Target: a putative bacterial 4-hydroxy-4-methyl-2-oxoglutarate aldolase, with sequence MTTTIPPETIAAFHGIATASVADAVEQKGVRGYLTGGIKAMLPGKLVGPAVTVQEVPSPVSEPPTHALRAIDESEPGSVICIAAGGADVAVWGGLMAAGAVTNQIAGAVLDAGVRDVEEIRRDYPELPIYARGAVPATTVGRYRTVSLNEPVEVGGVPVRPGDLIVADSDGVVCVPQELVAEVLALATDIEEREREQTRLIRESGSLQGGLEKYQRI

Starting minibinder: SERFRRLRRAFEDLRREYESAPDEDIEALADSTYAFNLKFVRFMLPFIRTRGDSEEDRELSAALVELSEEFEELQRAVRRAYQRYVARELASR

All structures and binding effects here are computed estimates that only experiments could confirm.

## Step 1: V41H and R42Q

The starting design has no reliable placement on the target, so its Val41 and Arg42, in helix 2, have no assignable partners. Does predicted binding go down after V41H and R42Q?

Result: Yes, it goes down. The variant cannot be placed reliably either, leaving no contacts to explain the drop.

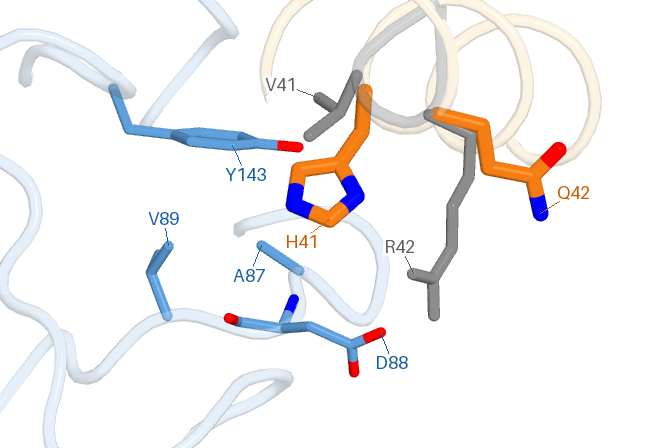
V41H and R42Q near target Ala87, Asp88, Val89 and Tyr143, with the old binder laid onto the new pose (old side chains gray, new ones orange, target residues blue). These views use one predicted model apiece and draw its polar contacts as dashes; a bond that most other predictions lack is treated as absent in the text.

## Step 2: E72Q

Binder Glu72, in helix 3, also has no assignable partner. With E72Q as the only difference, would binding remain the same?

Result: No, it is predicted to increase greatly, and this becomes the incumbent, the best design so far. The binder now docks convincingly, with Gln72 lying against target His14 and hydrogen-bonding to it. A neutral amide may be easier to bury here than a carboxylate.

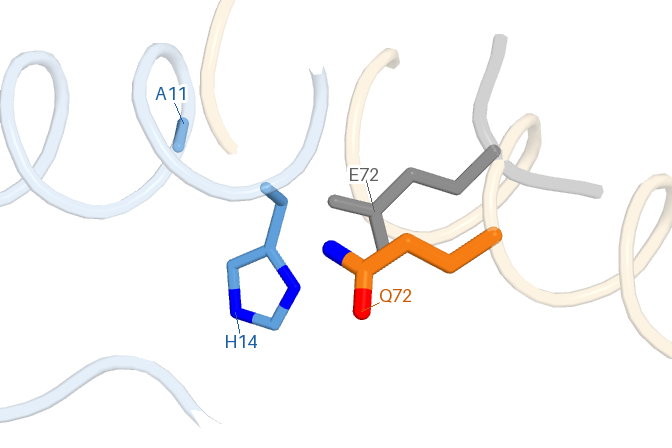
E72Q with target Ala11 and His14.

## Step 3: M44L

Binder Met44, in helix 2, rests on target Ala11 and Ala12. Does M44L weaken or strengthen the grip?

Result: It weakens the predicted grip sharply. The docking becomes uncertain. Both side chains are hydrophobic, so shape is the likely issue: branched leucine may not lie across these small alanines as slender methionine does.

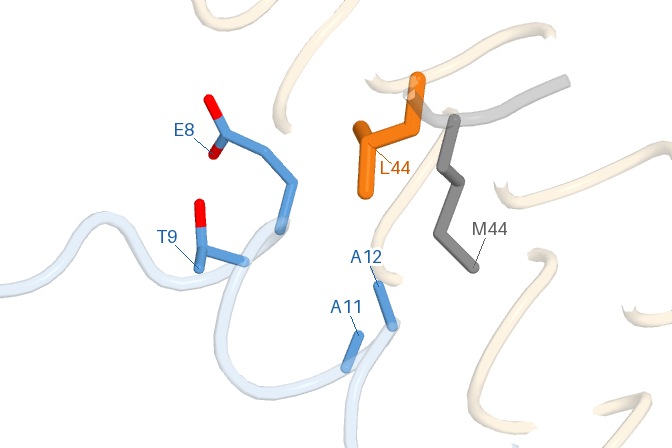
M44L with target Glu8, Thr9, Ala11 and Ala12.

## Step 4: Y34Q, R42K and S61G

Binder Tyr34 leans on target Arg195, Arg42 forms a salt bridge with target Glu192, and Ser61 hydrogen-bonds to target Glu8. Is the Y34Q, R42K, S61G variant better, worse or the same?

Result: Worse, by prediction. Lys42 keeps the salt bridge, but Gln34 only grazes Arg195 and Gly61 has no lasting contact. Glycine may also loosen helix 3, though no swap is isolated.

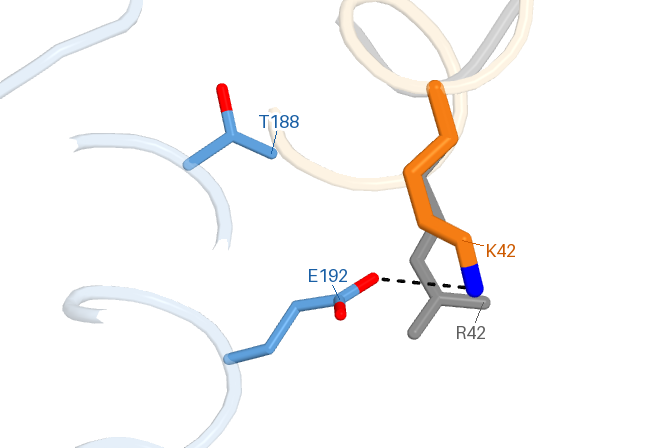
R42K with target Thr188 and Glu192.

## Step 5: S61K and R80K

In binder helix 3, Ser61 bonds to target Glu8, while Arg80 just brushes target Glu126. After S61K and R80K, how well does the binder bind?

Result: Probably far less well, with no dependable pose. Lysine might seem a natural partner for Glu8, but it could be too long for the space serine occupies. R80K may also contribute.

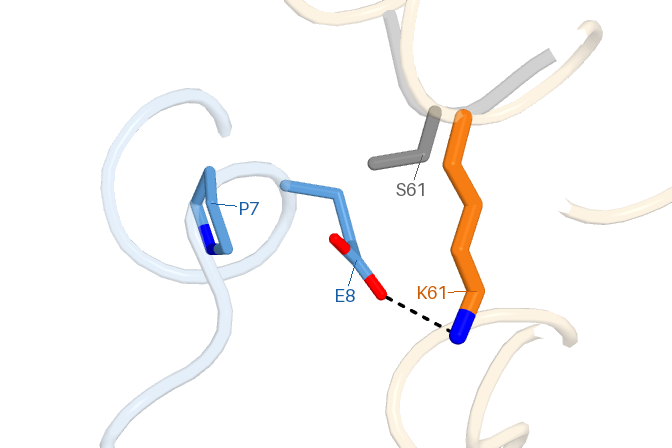
S61K with target Pro7 and Glu8.

## Step 6: V41I, L45A and S92G

Binder Val41 sits against target Gly15, Ile16 and Thr188, and Leu45 against target Leu184, Ala185 and Thr188. Ser92 makes no lasting contact. Does binding fall after V41I, L45A and S92G?

Result: Yes, the predicted fall is large, and the placement becomes unreliable. The chief suspect is L45A, since alanine cannot cover the largely nonpolar patch that leucine does.

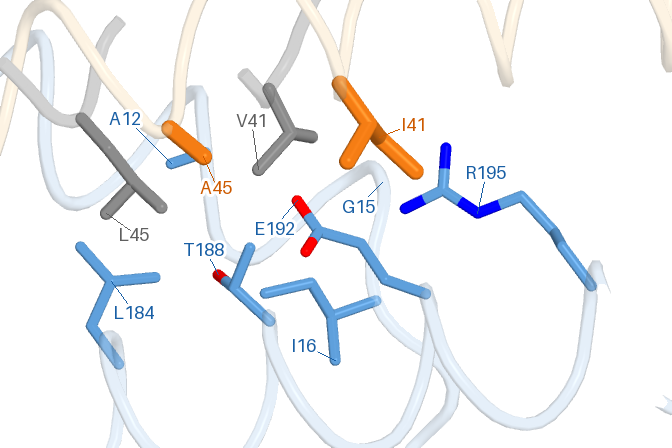
V41I and L45A with target Ala12, Gly15, Ile16, Leu184, Thr188, Glu192 and Arg195.

## Step 7: A35D

Binder Ala35, in helix 2, hardly reaches target Arg195. Would A35D alone leave binding unchanged?

Result: No, predicted binding increases, giving a new incumbent. Asp35 forms a salt bridge with Arg195, which also gains a salt bridge and a backbone hydrogen bond from binder Asp31. The added negative charge plausibly holds this flexible arginine where its neighbor can engage it too.

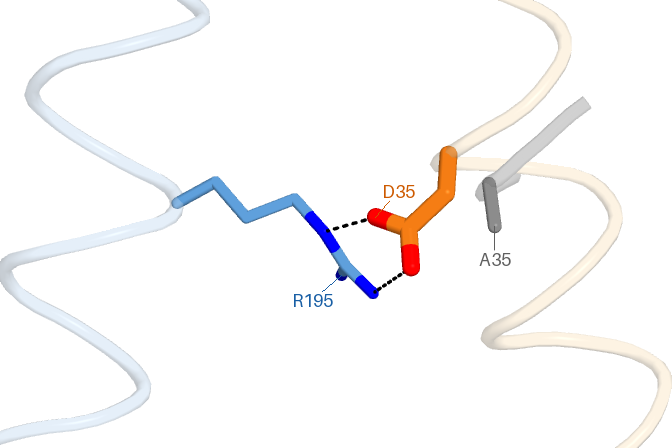
A35D with target Arg195.

## Step 8: R42K and R49L

Binder Arg42 pairs with target Glu192, and Arg49, further along helix 2, skims target Ala185. Do R42K and R49L loosen or tighten the grip?

Result: They tighten it in the model, and both are carried forward. Lys42 preserves the salt bridge, and Leu49 lightly touches target Ala181. Binder Ile48 gains contact with target Leu184, and Val41 with target Gly15. Removing a charge beside a nonpolar patch may help the helix settle, but neither swap is tested alone.

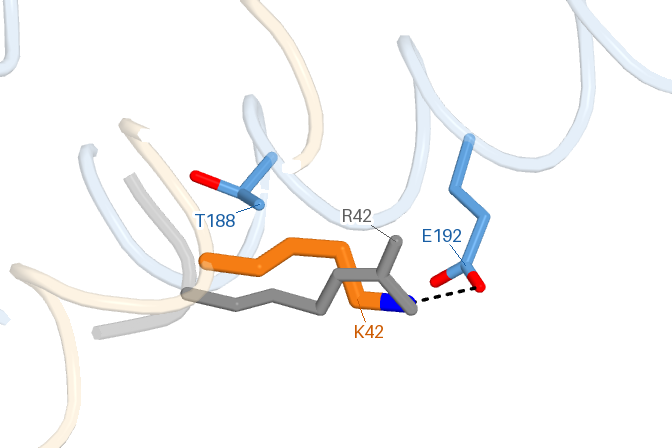
R42K with target Thr188 and Glu192.

## Step 9: Y34F, V41A and V65A

Binder Tyr34 contacts target Arg195, Val41 covers target Gly15, Ile16 and Thr188, and Val65 meets target Pro7. How does the Y34F, V41A, V65A variant compare with the incumbent?

Result: It is predicted to be far worse, with no trustworthy docking. Every swap trims an interface side chain, and shrinking both valines probably leaves gaps beneath helices 2 and 3.

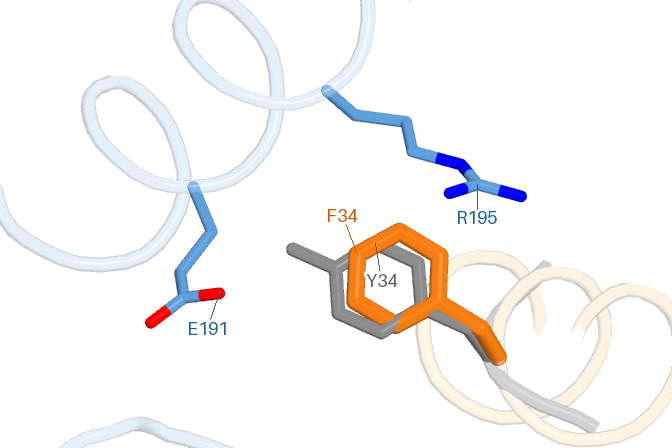
Y34F with target Glu191 and Arg195, the variant laid onto the earlier design's pose.

## Step 10: Y34Q, V41L and S61A

Binder Tyr34 and Val41 still have those partners, and Ser61 bonds to target Glu8. After Y34Q, V41L and S61A, how well does the binder bind?

Result: Probably better, and all three join the incumbent. Gln34 hydrogen-bonds to Arg195, which binder Leu38 now contacts too. Leu41 reaches target Ala12, Gly15 and Ile16, while Ala61 only brushes Glu8. Binder Met44, Phe47 and Ile48 lose contacts with target Ala11, Glu8 and Thr9, respectively.

A fuller fit at position 41 may outweigh these losses, though the credit cannot be divided. Y34Q also appears in the weaker variant of step 4, so its company seems to matter.

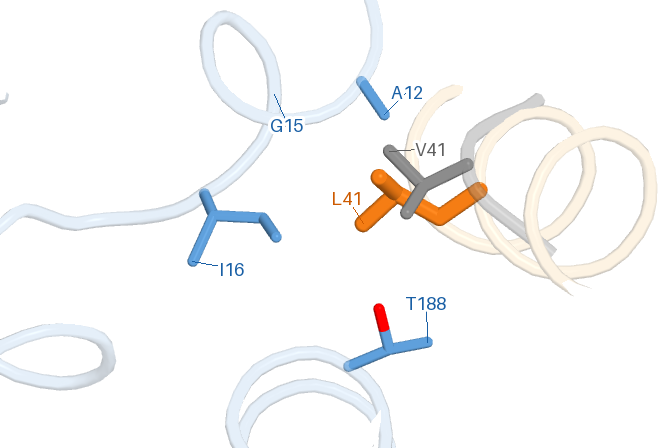
V41L with target Ala12, Gly15, Ile16 and Thr188.

## Step 11: N37H and A61N

Binder Asn37 nestles against target Gly15 and hydrogen-bonds to its backbone. Ala61 is at the edge of target Glu8. Does binding drop after N37H and A61N?

Result: Yes, steeply in the prediction, and the pose becomes doubtful. A histidine ring may not reproduce asparagine's close approach to the backbone. Asn61 could also crowd its site, as suspected for lysine in step 5.

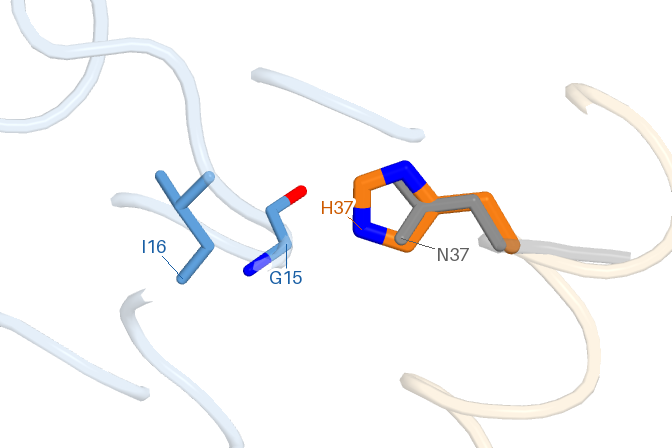
N37H with target Gly15 and Ile16, the variant laid onto the earlier design's pose.

## Step 12: Q34Y and M44R

Binder Gln34 hydrogen-bonds to target Arg195, and Met44 rests on target Ala12. With only Q34Y and M44R changed, would binding hold steady?

Result: No, it is expected to decrease. Tyr34 touches Arg195 without the hydrogen bond. Arg44 keeps the Ala12 contact and bonds to the backbone of target Ala11, and binder Leu38 reaches target Glu191. However, binder Leu41, Ser68 and Gln72 lose links to target Gly15, Ala11 and His14, respectively. The bulky arginine may push its neighbors away, although Q34Y could share the blame.

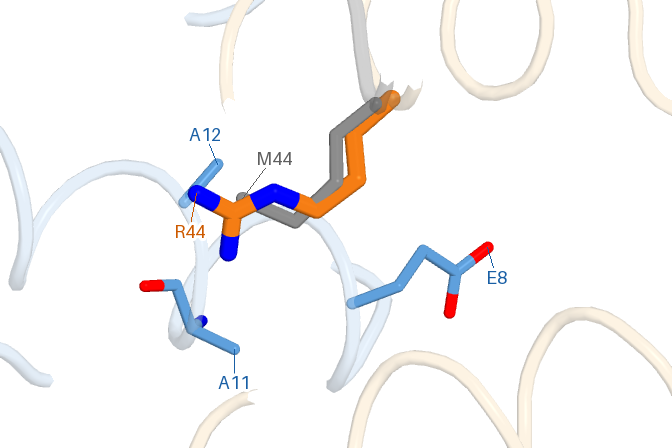
M44R with target Glu8, Ala11 and Ala12.

## Step 13: Q34S, L38F and V65F

Binder Gln34 and Leu38 both meet target Arg195. Leu38 also touches target Glu192, and Val65 lies on target Pro7 and Glu8. Do Q34S, L38F and V65F weaken or strengthen the grip?

Result: They weaken the modelled grip. Ser34 scarcely reaches Arg195, Phe38 keeps leucine's partners, and Phe65 retains only Pro7. Binder Met44 and Phe47 regain contacts, but Asp31 loses its backbone bond to Arg195 and its salt bridge with target Arg202, and Lys42 fits less closely against Glu192. The larger rings may shift the binder enough to strain these polar links.

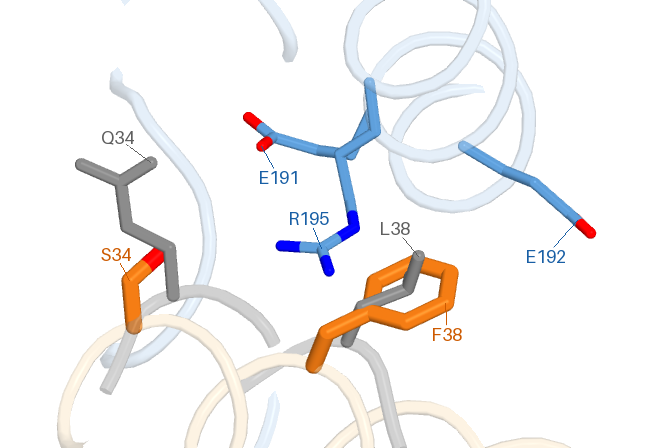
L38F and Q34S with target Glu191, Glu192 and Arg195.

## Step 14: S68A

Binder Ser68, in helix 3, sits against target Ala11. Is the S68A variant better, worse or the same?

Result: About the same in predicted binding, so the incumbent stays. Ala68 makes only faint contact, and binder Gln72 loses its hydrogen bond to target His14. That bond alone may therefore not explain the large gain in step 2.

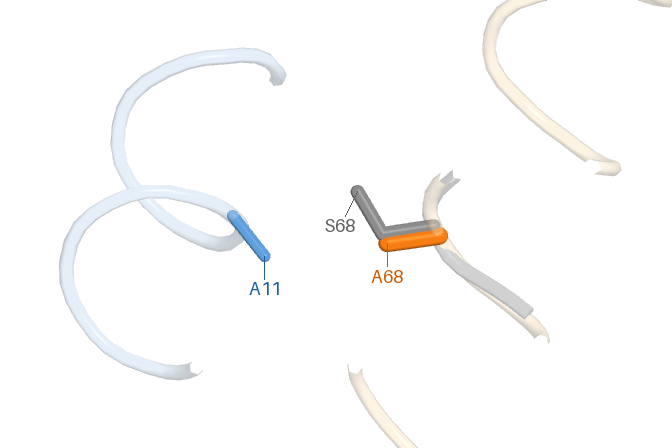
S68A with target Ala11.

## Step 15: Q34L

Binder Gln34 lies along target Arg195 and hydrogen-bonds to it. After Q34L, how well does the binder bind?

Result: Probably about as well, and Gln34 stays. Leu34 still lies against Arg195 without the hydrogen bond, while binder Leu41 loses touch with target Gly15. Nonpolar contact with the arginine's long side chain apparently serves as well.

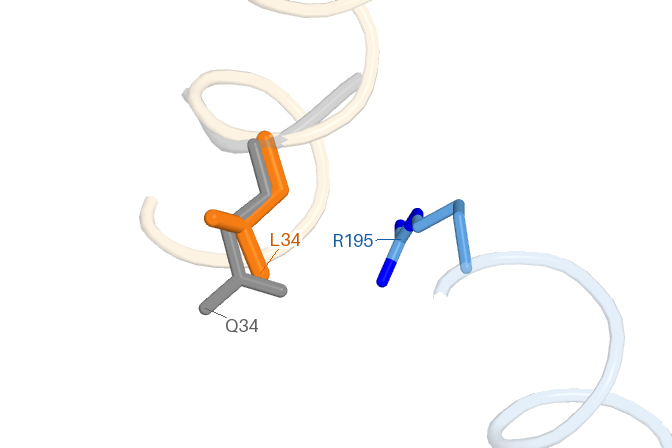
Q34L with target Arg195.

## Step 16: L41I

Binder Leu41 covers target Ala12, Gly15 and Ile16. Does binding go down after L41I?

Result: No, it stays roughly level in the model, and Leu41 is retained. Ile41 keeps Gly15 but otherwise turns to target Thr188 and Glu191, while binder Met44 and Phe47 regain target Ala11 and Glu8. Either isomer seems to fill this site, which supports suspecting L45A in step 6.

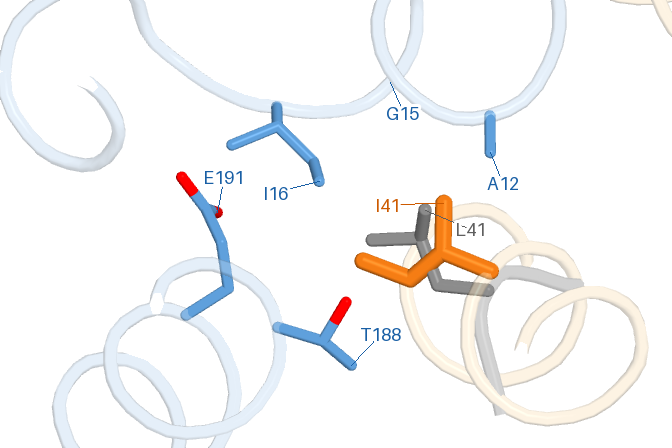
L41I with target Ala12, Gly15, Ile16, Thr188 and Glu191.

## Step 17: D31E

Binder Asp31 forms salt bridges with target Arg195 and Arg202, plus a backbone hydrogen bond to Arg195. If D31E were the only difference, would binding remain the same?

Result: Yes, it is predicted to remain much the same, and Asp31 stays. Glu31 makes the same interactions, presumably because the flexible arginines accommodate its extra length.

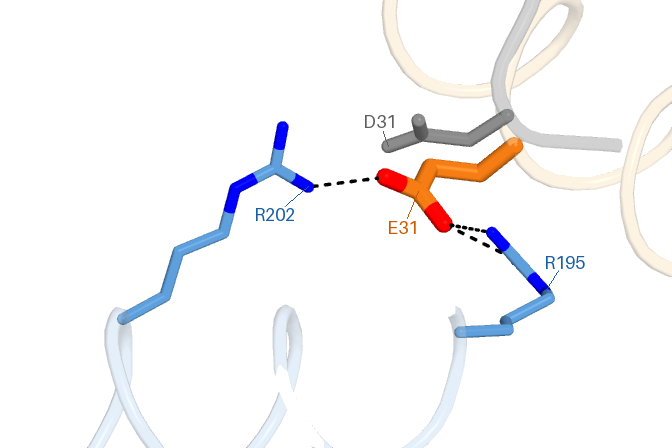
D31E with target Arg195 and Arg202.

## What this target wants

The best design is the incumbent from step 10, carrying Y34Q, A35D, V41L, R42K, R49L, S61A and E72Q. It docks confidently and is predicted to bind far better than the start.

Final sequence: SERFRRLRRAFEDLRREYESAPDEDIEALADSTQDFNLKFLKFMLPFILTRGDSEEDRELAAALVELSEEFQELQRAVRRAYQRYVARELASR

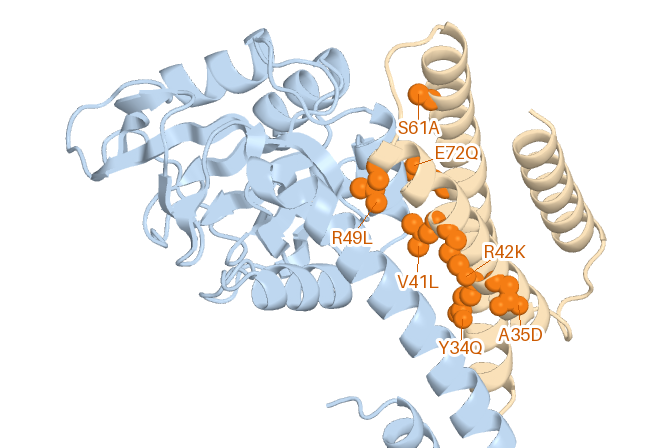
The final complex, with the target pale blue, the binder pale orange and side chains that differ from the start as orange spheres.

Along binder helix 2, the predictions favor complementary charges: Asp or Glu at 31 for target Arg195 and Arg202, Asp35 for Arg195, and Lys or Arg at 42 for target Glu192. Position 34 accepts Gln or Leu against Arg195, with Leu38 alongside.

They also favor a close-fitting, mostly hydrophobic center: Leu or Ile at 41 over target Gly15, Met44 on target Ala12, and Leu45 and Ile48 by target Leu184. Binder Asn37 bonds to the Gly15 backbone, and loop residue Arg51 pairs with target Glu8. On helix 3, the preferred residues are neutral Gln72 at target His14, Val65 at target Pro7, and small side chains at 61 and 68.

The clearest things to avoid, according to the predictions, are Glu72 and Leu44, each compared in isolation. Grouped swaps give less certain warnings against alanine at 41, 45 or 65, histidine at 37, arginine at 44, phenylalanine at 38 or 65, and glycine or larger side chains at 61.